Shaping a nanobody against an Spx/MgsR family regulator

An arginine stood out on the target's surface, a positive charge in a helical stretch rich in glutamate. With a neighbouring strand, an acidic loop and a second helix, it formed the nanobody's site on an Spx/MgsR family RNA polymerase-binding regulatory protein from Gammaproteobacteria. Every structure and outcome described here was computed, not measured.

Target sequence: MLLVYGISNCDTVAAARQWLQERGIAHEFHDLRKEHVDAHTIERWLEELGRERLINKSSATWRTLDRTQREQVDQGNPVPVILANPTLIRRPVLVGDDLLHSGFSKADYENLFPRT

Starting nanobody: EVQLLESGGGLVQAGDSLRLSCAASGRTFSIYAMGWFRQAPGKEREFVAAIRVVKGTTYYADSVKGRFTISRDNAKNTVYLQMNSLKPEDTAIYYCAANVAANLGGKFEPDRGWYWGQGTQVTVSS

Predicted structure:
């Protein structure tokens, strides 16, 4: 089962889900604001995707963080800041069998889900 | 879109060394693995080596273990394949490859959604 983590009013997440639906790729949606993704899951994503690629420093949320929070993300343990500010996550996050991917582009999804 | 540019191929004699380079450009932010496949005449494209971008873990086909080394430039989207103790059976077109899935489970089959370079010829004469 493919799982899509995101935020329901995010245009990029909506585009990704529409792309998947148009190709008949079933998925379950998990809203990062409505369900607390546990710290273990965030730690796993940080390990596999990397801090720089998982955390969207171009987001409005990043710009609203204070100096202490930004230092914690850059130099310390980012998990508590991410849990409190899930819009820091570069969305959507795809999770499936042998699949973990953050963000959306049509080219990347064409590669992730090739037509046979 | 990701573009891959290989260099370093050529004609060498058995026992020689050769170093391949591959530079990624375009939408490189989403690349999680880079590596090399090869295709000899009349054969299917086969896995040679890969490196995971974030974790740095390396993988090798059994036929090249101990002879080939894959590495990545610290800050670059560039990978290298150092090929030592080359044999005539290493003769092939070598393709740089990139994947945007962070967790491939160690499965490096050619039909798993790779971006491909154009290839560089390596010829090892006896």
């Amino acid at each position: 089962m493919l799982l899509v983590y995101g935020i329901s009013n995010c245009d990029t997440v909506a585009a990704a889900r529409q792309w998947l639906q148009e190709r008949g790729i079933a998925h379950e949606f998990h809203d990062l604001r409505k369900e607390h993704v546990d710290a273990h899951t965030i730690e796993r994503w940080l390990e596999e995707l990397g801090r720089e690629r998982l955390i969207n420093k171009s987001s409005a949320t990043w710009r609203t963080l204070d100096r202490t929070q930004r230092e914690q993300v850059d130099q310390g343990n980012p998990v508590p800041v991410i849990l409190a500010n899930p819009t820091l996550i570069r969305r959507p996050v795809l999770v499936g069998d042998d699949l973990l991917h953050s963000g959306f582009s049509k080219a990347d999804y064409e590669n992730l889900f090739p037509r046979t | 879109e990701v573009q891959l540019l290989e260099s370093g191929g050529g004609l060498v004699q058995a026992g020689d060394s050769l170093r391949l380079s591959c530079a990624a450009s375009g939408r490189t932010f989403s690349i999680y693995a880079m590596g090399w496949f090869r295709q000899a005449p009349g054969k299917e494209r086969e896995f040679v080596a890969a490196i995971r971008v974030v974790k740095g873990t390396t993988y090798y086909a059994d036929s090249v273990k101990g002879r080939f080394t894959i590495s990545r430039d610290n800050a670059k989207n560039t990978v290298y394949l150092q090929m030592n103790s080359l044999k005539p059976e290493d003769t092939a077109i070598y393709y740089c490859a990139a994947n945007v899935a962070a967790n491939l489970g160690g499965k490096f089959e050619p039909d798993r959604g790779w971006y491909w370079g154009q290839g560089t010829q390596v010829t090892v004469s006896s």

Numbering runs sequentially along each chain and follows no antibody scheme. The binder's CDR1 lay against that arginine, target R53, while CDR2 faced target E47 and E48 and CDR3 followed the strand at target L99 to H101. All substitutions were in the binder, and each mutant was compared with its parent, the best design up to that point.

F29V, in CDR1, left computed binding about level, and the parent was kept. Valine gave up the phenylalanine's contact with target R90 but retained the packing and backbone hydrogen bond to target R53, so the ring appeared dispensable.

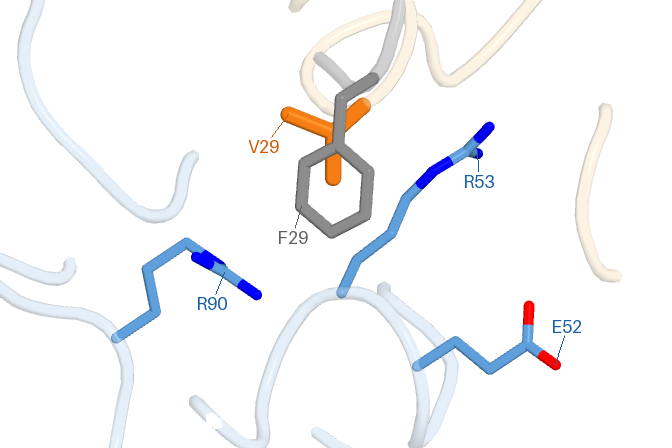
F29V near target E52, R53 and R90, with the old side chain gray, the new one orange and target residues blue. Each close-up shows one of several predicted models, with close polar atoms joined by dashes; the text goes by what most predictions agree on, which may be fewer bonds.

With L104P, K107R, F108Y and P110S in CDR3, predicted affinity rose, and this mutant became the parent. Proline rested against target E48 and D98, where leucine had only grazed D98. Arginine replaced the lysine's salt bridge to D98 with packing and a backbone hydrogen bond, and binder G105 also bonded to D98. Positions 108 and 110 stayed off the target. A closer fit around D98 may have helped, though no substitution could be credited alone.

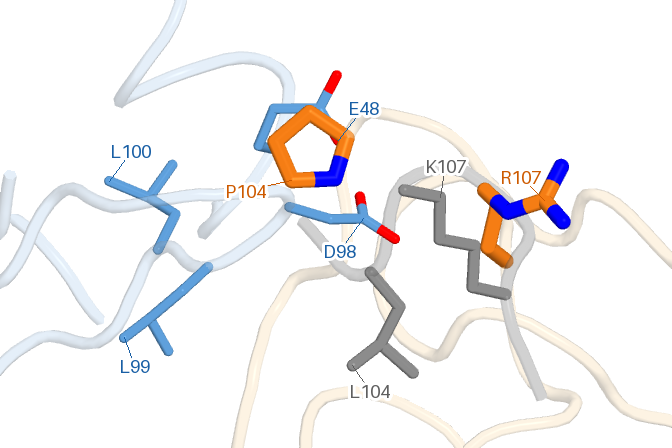
L104P and K107R near target E48, D98, L99 and L100, with the old binder laid onto the new pose.

I31L gave a poorer predicted binder. Isoleucine had bonded to target R53 through its backbone, whereas leucine made no lasting contact. Moving the side-chain branch perhaps altered how CDR1 sat.

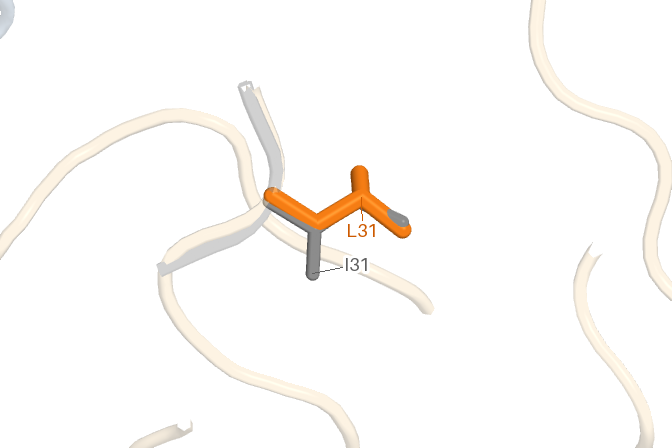
I31L, with no target residue close enough to draw.

Computed binding went up with F29L, which was carried forward. Leucine kept both interactions with target R53 and packed against target E52 instead of R90. Longer than valine and more flexible than phenylalanine, it plausibly fitted the aliphatic stems of these charged residues better.

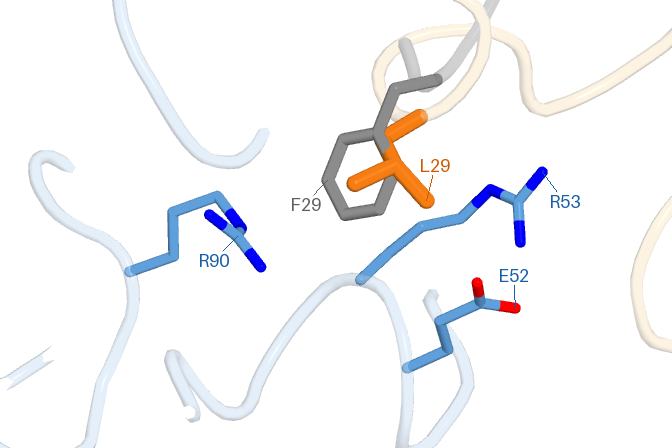
F29L near target E52, R53 and R90.

V100I, in CDR3, sent predicted affinity sharply down. Both residues made a backbone hydrogen bond to target H101 and packed against target H101, D108 and L112. The contacts did not explain the loss, although an extra carbon may have crowded a snug space.

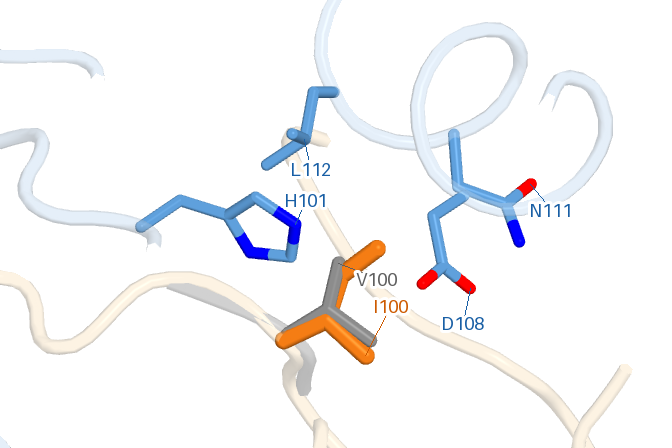
V100I among target H101, D108, N111 and L112.

Y32H, K55N, G106K and G113F together made a far poorer predicted binder. In the parent, Y32 had covered target L49 and R53, K55 had paired with target E48, and G113 had bonded backbone to backbone with target N111, while G106 had no stable partner. The mutant could not be placed reliably, leaving the cause open.

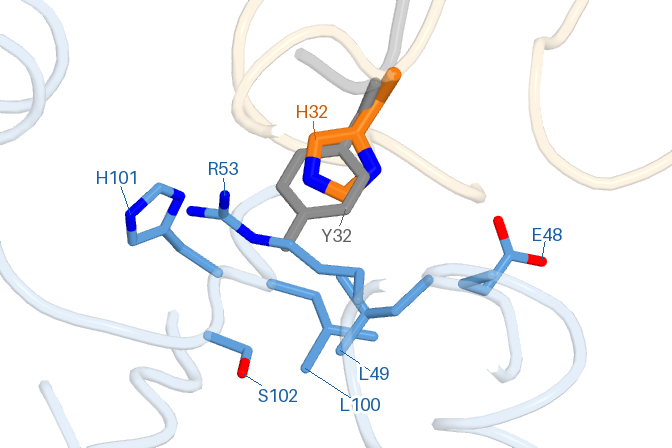
Y32H near target E48, L49, R53 and H101.

Predicted affinity fell with G106I. Neither residue held on to the target, but binder R112 moved its hydrogen bond from the backbone of target D98 to that of target L112. A branched side chain in place of flexible glycine may have reshaped CDR3 indirectly.

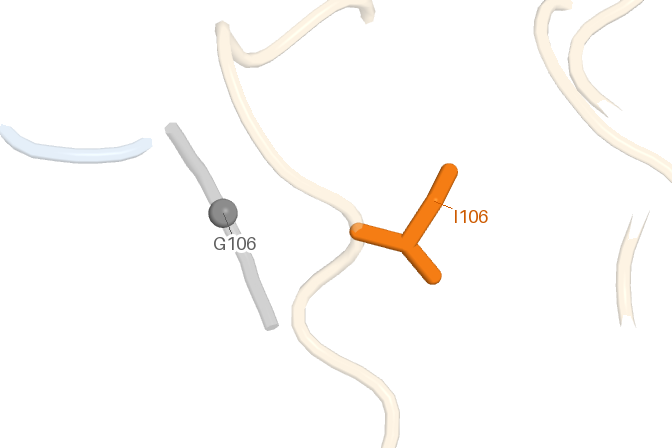
G106I, with the old binder laid onto the new pose and no target residue close enough to draw.

Computed binding went down steeply with S30R, R52G, A101N and G105S. These removed the serine that bonded to target D108 and the arginine that paired with target E48, and enlarged two small residues lying lightly against target D98 to L100. No dependable pose emerged to separate their effects.

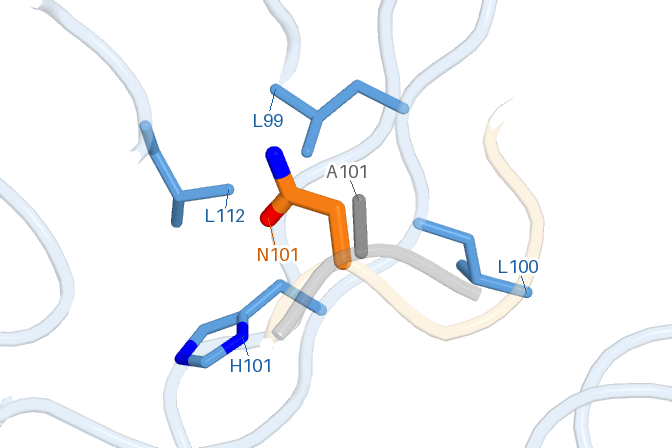
A101N near target L99, L100, H101 and L112, with the mutant laid onto the parent's pose.

V54G, in CDR2, was a much poorer predicted binder. Valine had packed against target G50, and glycine lost that contact. A target glycine leaves its backbone exposed, and valine probably supplied useful cover. Even the disappearance of a like-charge approach between binder R72 and target R53 did not compensate.

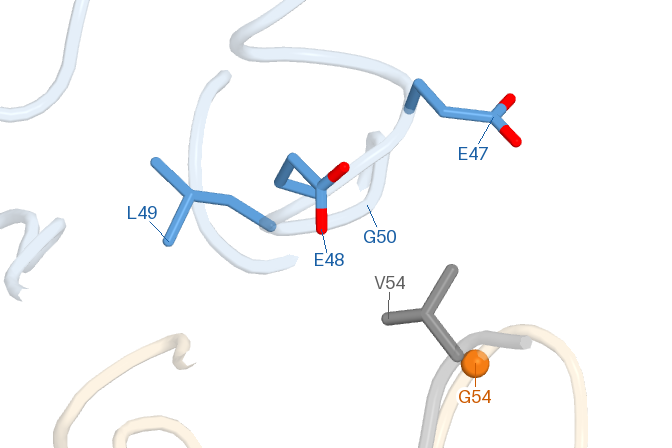
V54G near target E47, E48, L49 and G50.

L29N, Y32N, N103I and G106H left predicted affinity about unchanged, so the parent stayed. N29 hydrogen-bonded to target R53 but lost the leucine's packing, N32 gave up most of the tyrosine's contact, and binder I31 lost its bond to R53. I103 shifted from target L99 to D98, and H106 stayed clear. Binder R52 gained a bond to the backbone of target E48 and binder R72 drew away from R53, so gains may have offset losses.

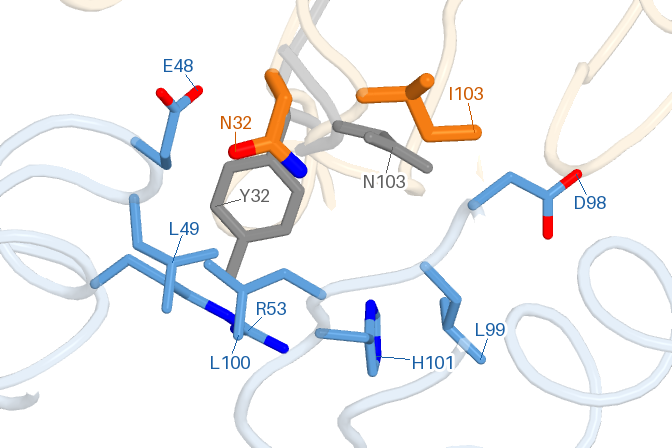
Y32N and N103I near target E48, L49, R53, D98 and L99.

The combination L29Y, S30Y, N103K and P104R drove computed binding far down. Y29 kept the leucine's contacts and added a bond to the backbone of target E52, but Y30 traded the hydrogen bond to target D108 for packing on target R90. K103 and R104 formed no salt bridges, and binder K55 lost its own to target E48. Positive charge near an acidic patch was apparently not enough.

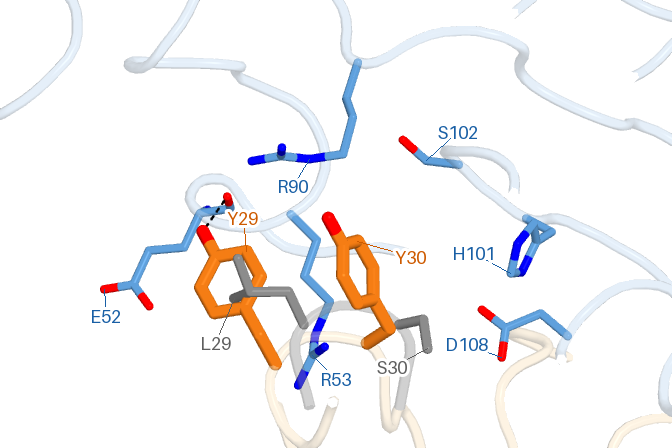
L29Y and S30Y near target E52, R53, R90 and D108.

N103S produced a better predicted binder and became the parent. Asparagine had leaned on target L99, whereas serine packed against target D98 and hydrogen-bonded to its backbone. Binder R107 also engaged D98 and gained a salt bridge to target D97. The short hydroxyl side chain seemed to let CDR3 settle against the acidic loop.

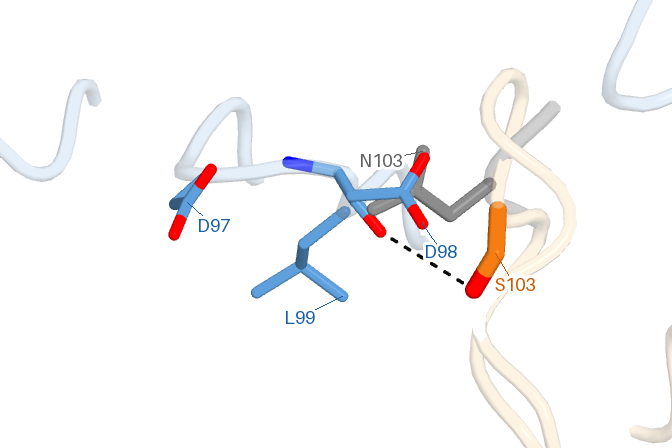
N103S near target D97, D98 and L99.

Predicted affinity fell heavily with V100T, A101N, G106L and Y115H. Threonine, valine's polar look-alike, lost packing on target H101 and L112. H115 bonded to target D108 and N111 but no longer packed on D108, and L106, like glycine, only brushed target D98. N101 added bonds to the backbone of target D98 and L100, while binder S103 lost its bond to D98. New polar contacts may have been a poor exchange for close packing.

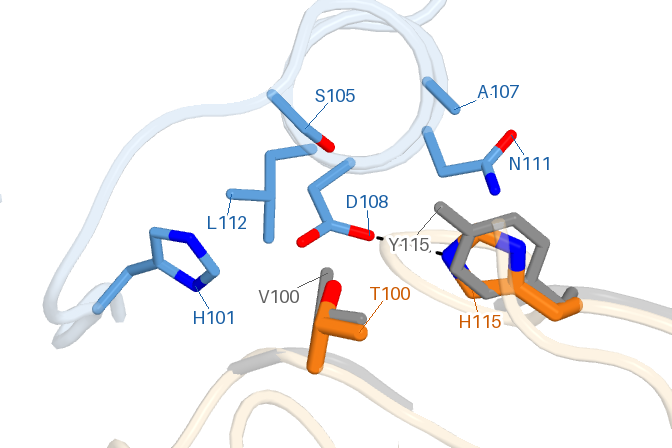
Y115H and V100T near target H101, A107, D108, N111 and L112.

L29T, K55R, G105Q and G113L lowered computed binding greatly. T29 lost the packing on target E52 and R53, and R55 paired with target E48 alone, where lysine had also bridged to E47. Q105 added packing on target D98, while L113 exchanged the backbone bond to target N111 for contact with target L112. Binder S30 and V100 also lost hydrogen bonds, suggesting a widespread disturbance.

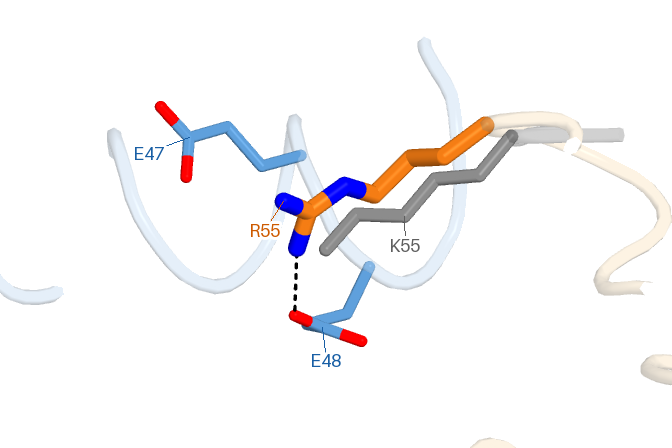
K55R near target E47 and E48.

T28E, A102P, S103G and G105L yielded a far poorer predicted binder, with no trustworthy pose. T28 had only skimmed target R53, but A102 had bonded backbone to backbone with target L100, and S103 and G105 had both bonded to target D98. Proline lacks an amide hydrogen and could have broken the strand pairing, though its effect was not isolated.

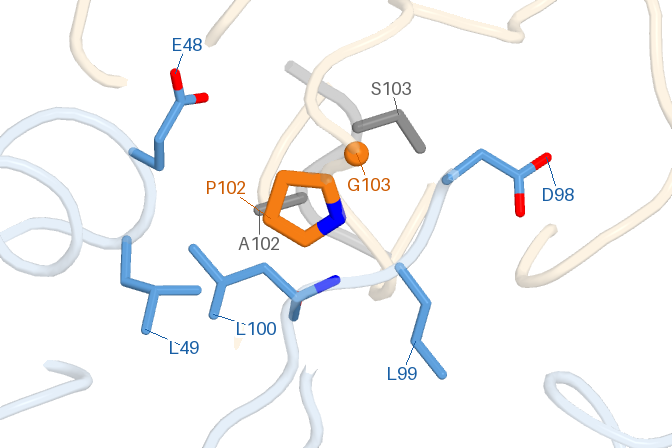
A102P and S103G near target E48, L49, D98, L99 and L100.

With L29R, Y32F, K55R and R112L, predicted affinity fell a long way. R29 swapped packing for a salt bridge to target E52, while F32 and R55 preserved their predecessors' main contacts. Leucine at binder position 112 lost the arginine's bonds to the backbone of target D97 and D98, and binder S30 released target D108. Those losses may have outweighed the new ion pair.

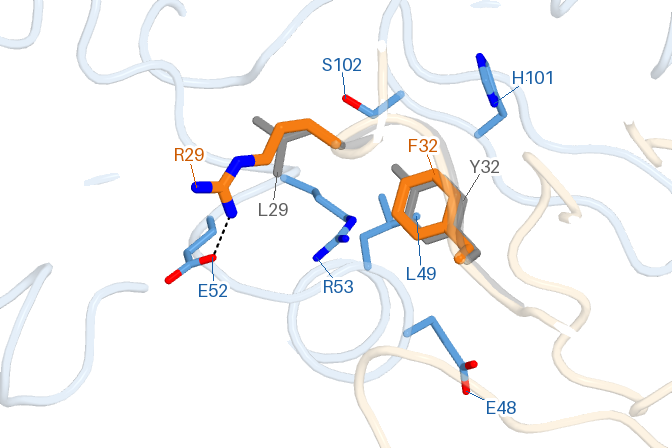
Y32F and L29R near target E48, L49, E52 and R53.

Computed binding went far down with R52Y, in CDR2. The salt bridge to target E48 became a neutral hydrogen bond, and binder R107 and W114 lost their links to target D97 and N111. The charge pair probably helped seat the wider interface.

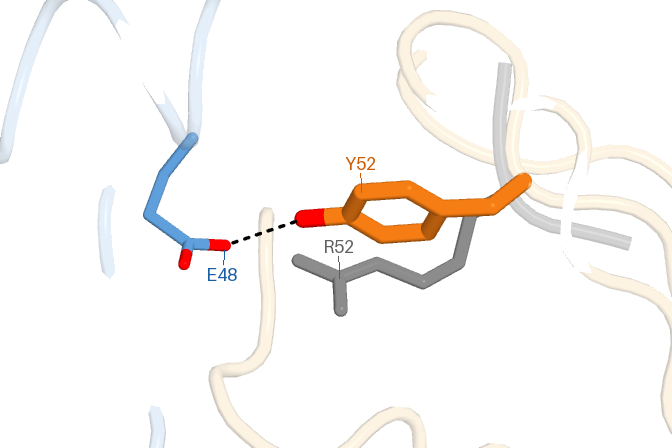
R52Y near target E48.

The best design carried F29L, N103S, L104P, K107R, F108Y and P110S. It was a far better predicted binder than the starting nanobody, with a confidently modelled interface.

Final nanobody: EVQLLESGGGLVQAGDSLRLSCAASGRTLSIYAMGWFRQAPGKEREFVAAIRVVKGTTYYADSVKGRFTISRDNAKNTVYLQMNSLKPEDTAIYYCAANVAASPGGRYESDRGWYWGQGTQVTVSS

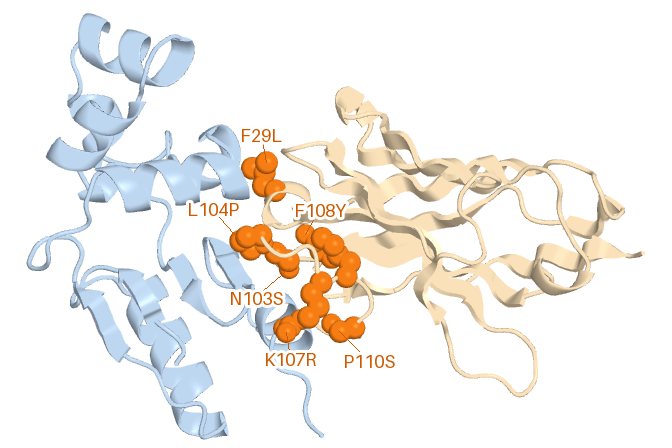
The final complex, with the target pale blue, the binder pale orange and side chains that differ from the start as orange spheres.

For this target, the predictions favored positive charge placed to form specific pairs: binder R52 and K55 at target E47 and E48, binder R107 at target D97, and binder R27 at target D108. They favored aliphatic residues of closely matched shape, with binder L29 and I31 at target R53, V54 over target G50, and V100 against target H101, D108 and L112. The strand and acidic loop were best met by compact binder residues, A102 pairing with the backbone of target L100 and S103, P104 and G105 gathering around target D98. Binder S30 and Y115 supplied hydrogen bonds to target D108, although neither was varied alone. The changes to avoid, on these predictions, were isoleucine at binder position 100 or 106, leucine at 31, stripping the side chain from 54, and replacing the charge at 52 with a neutral ring.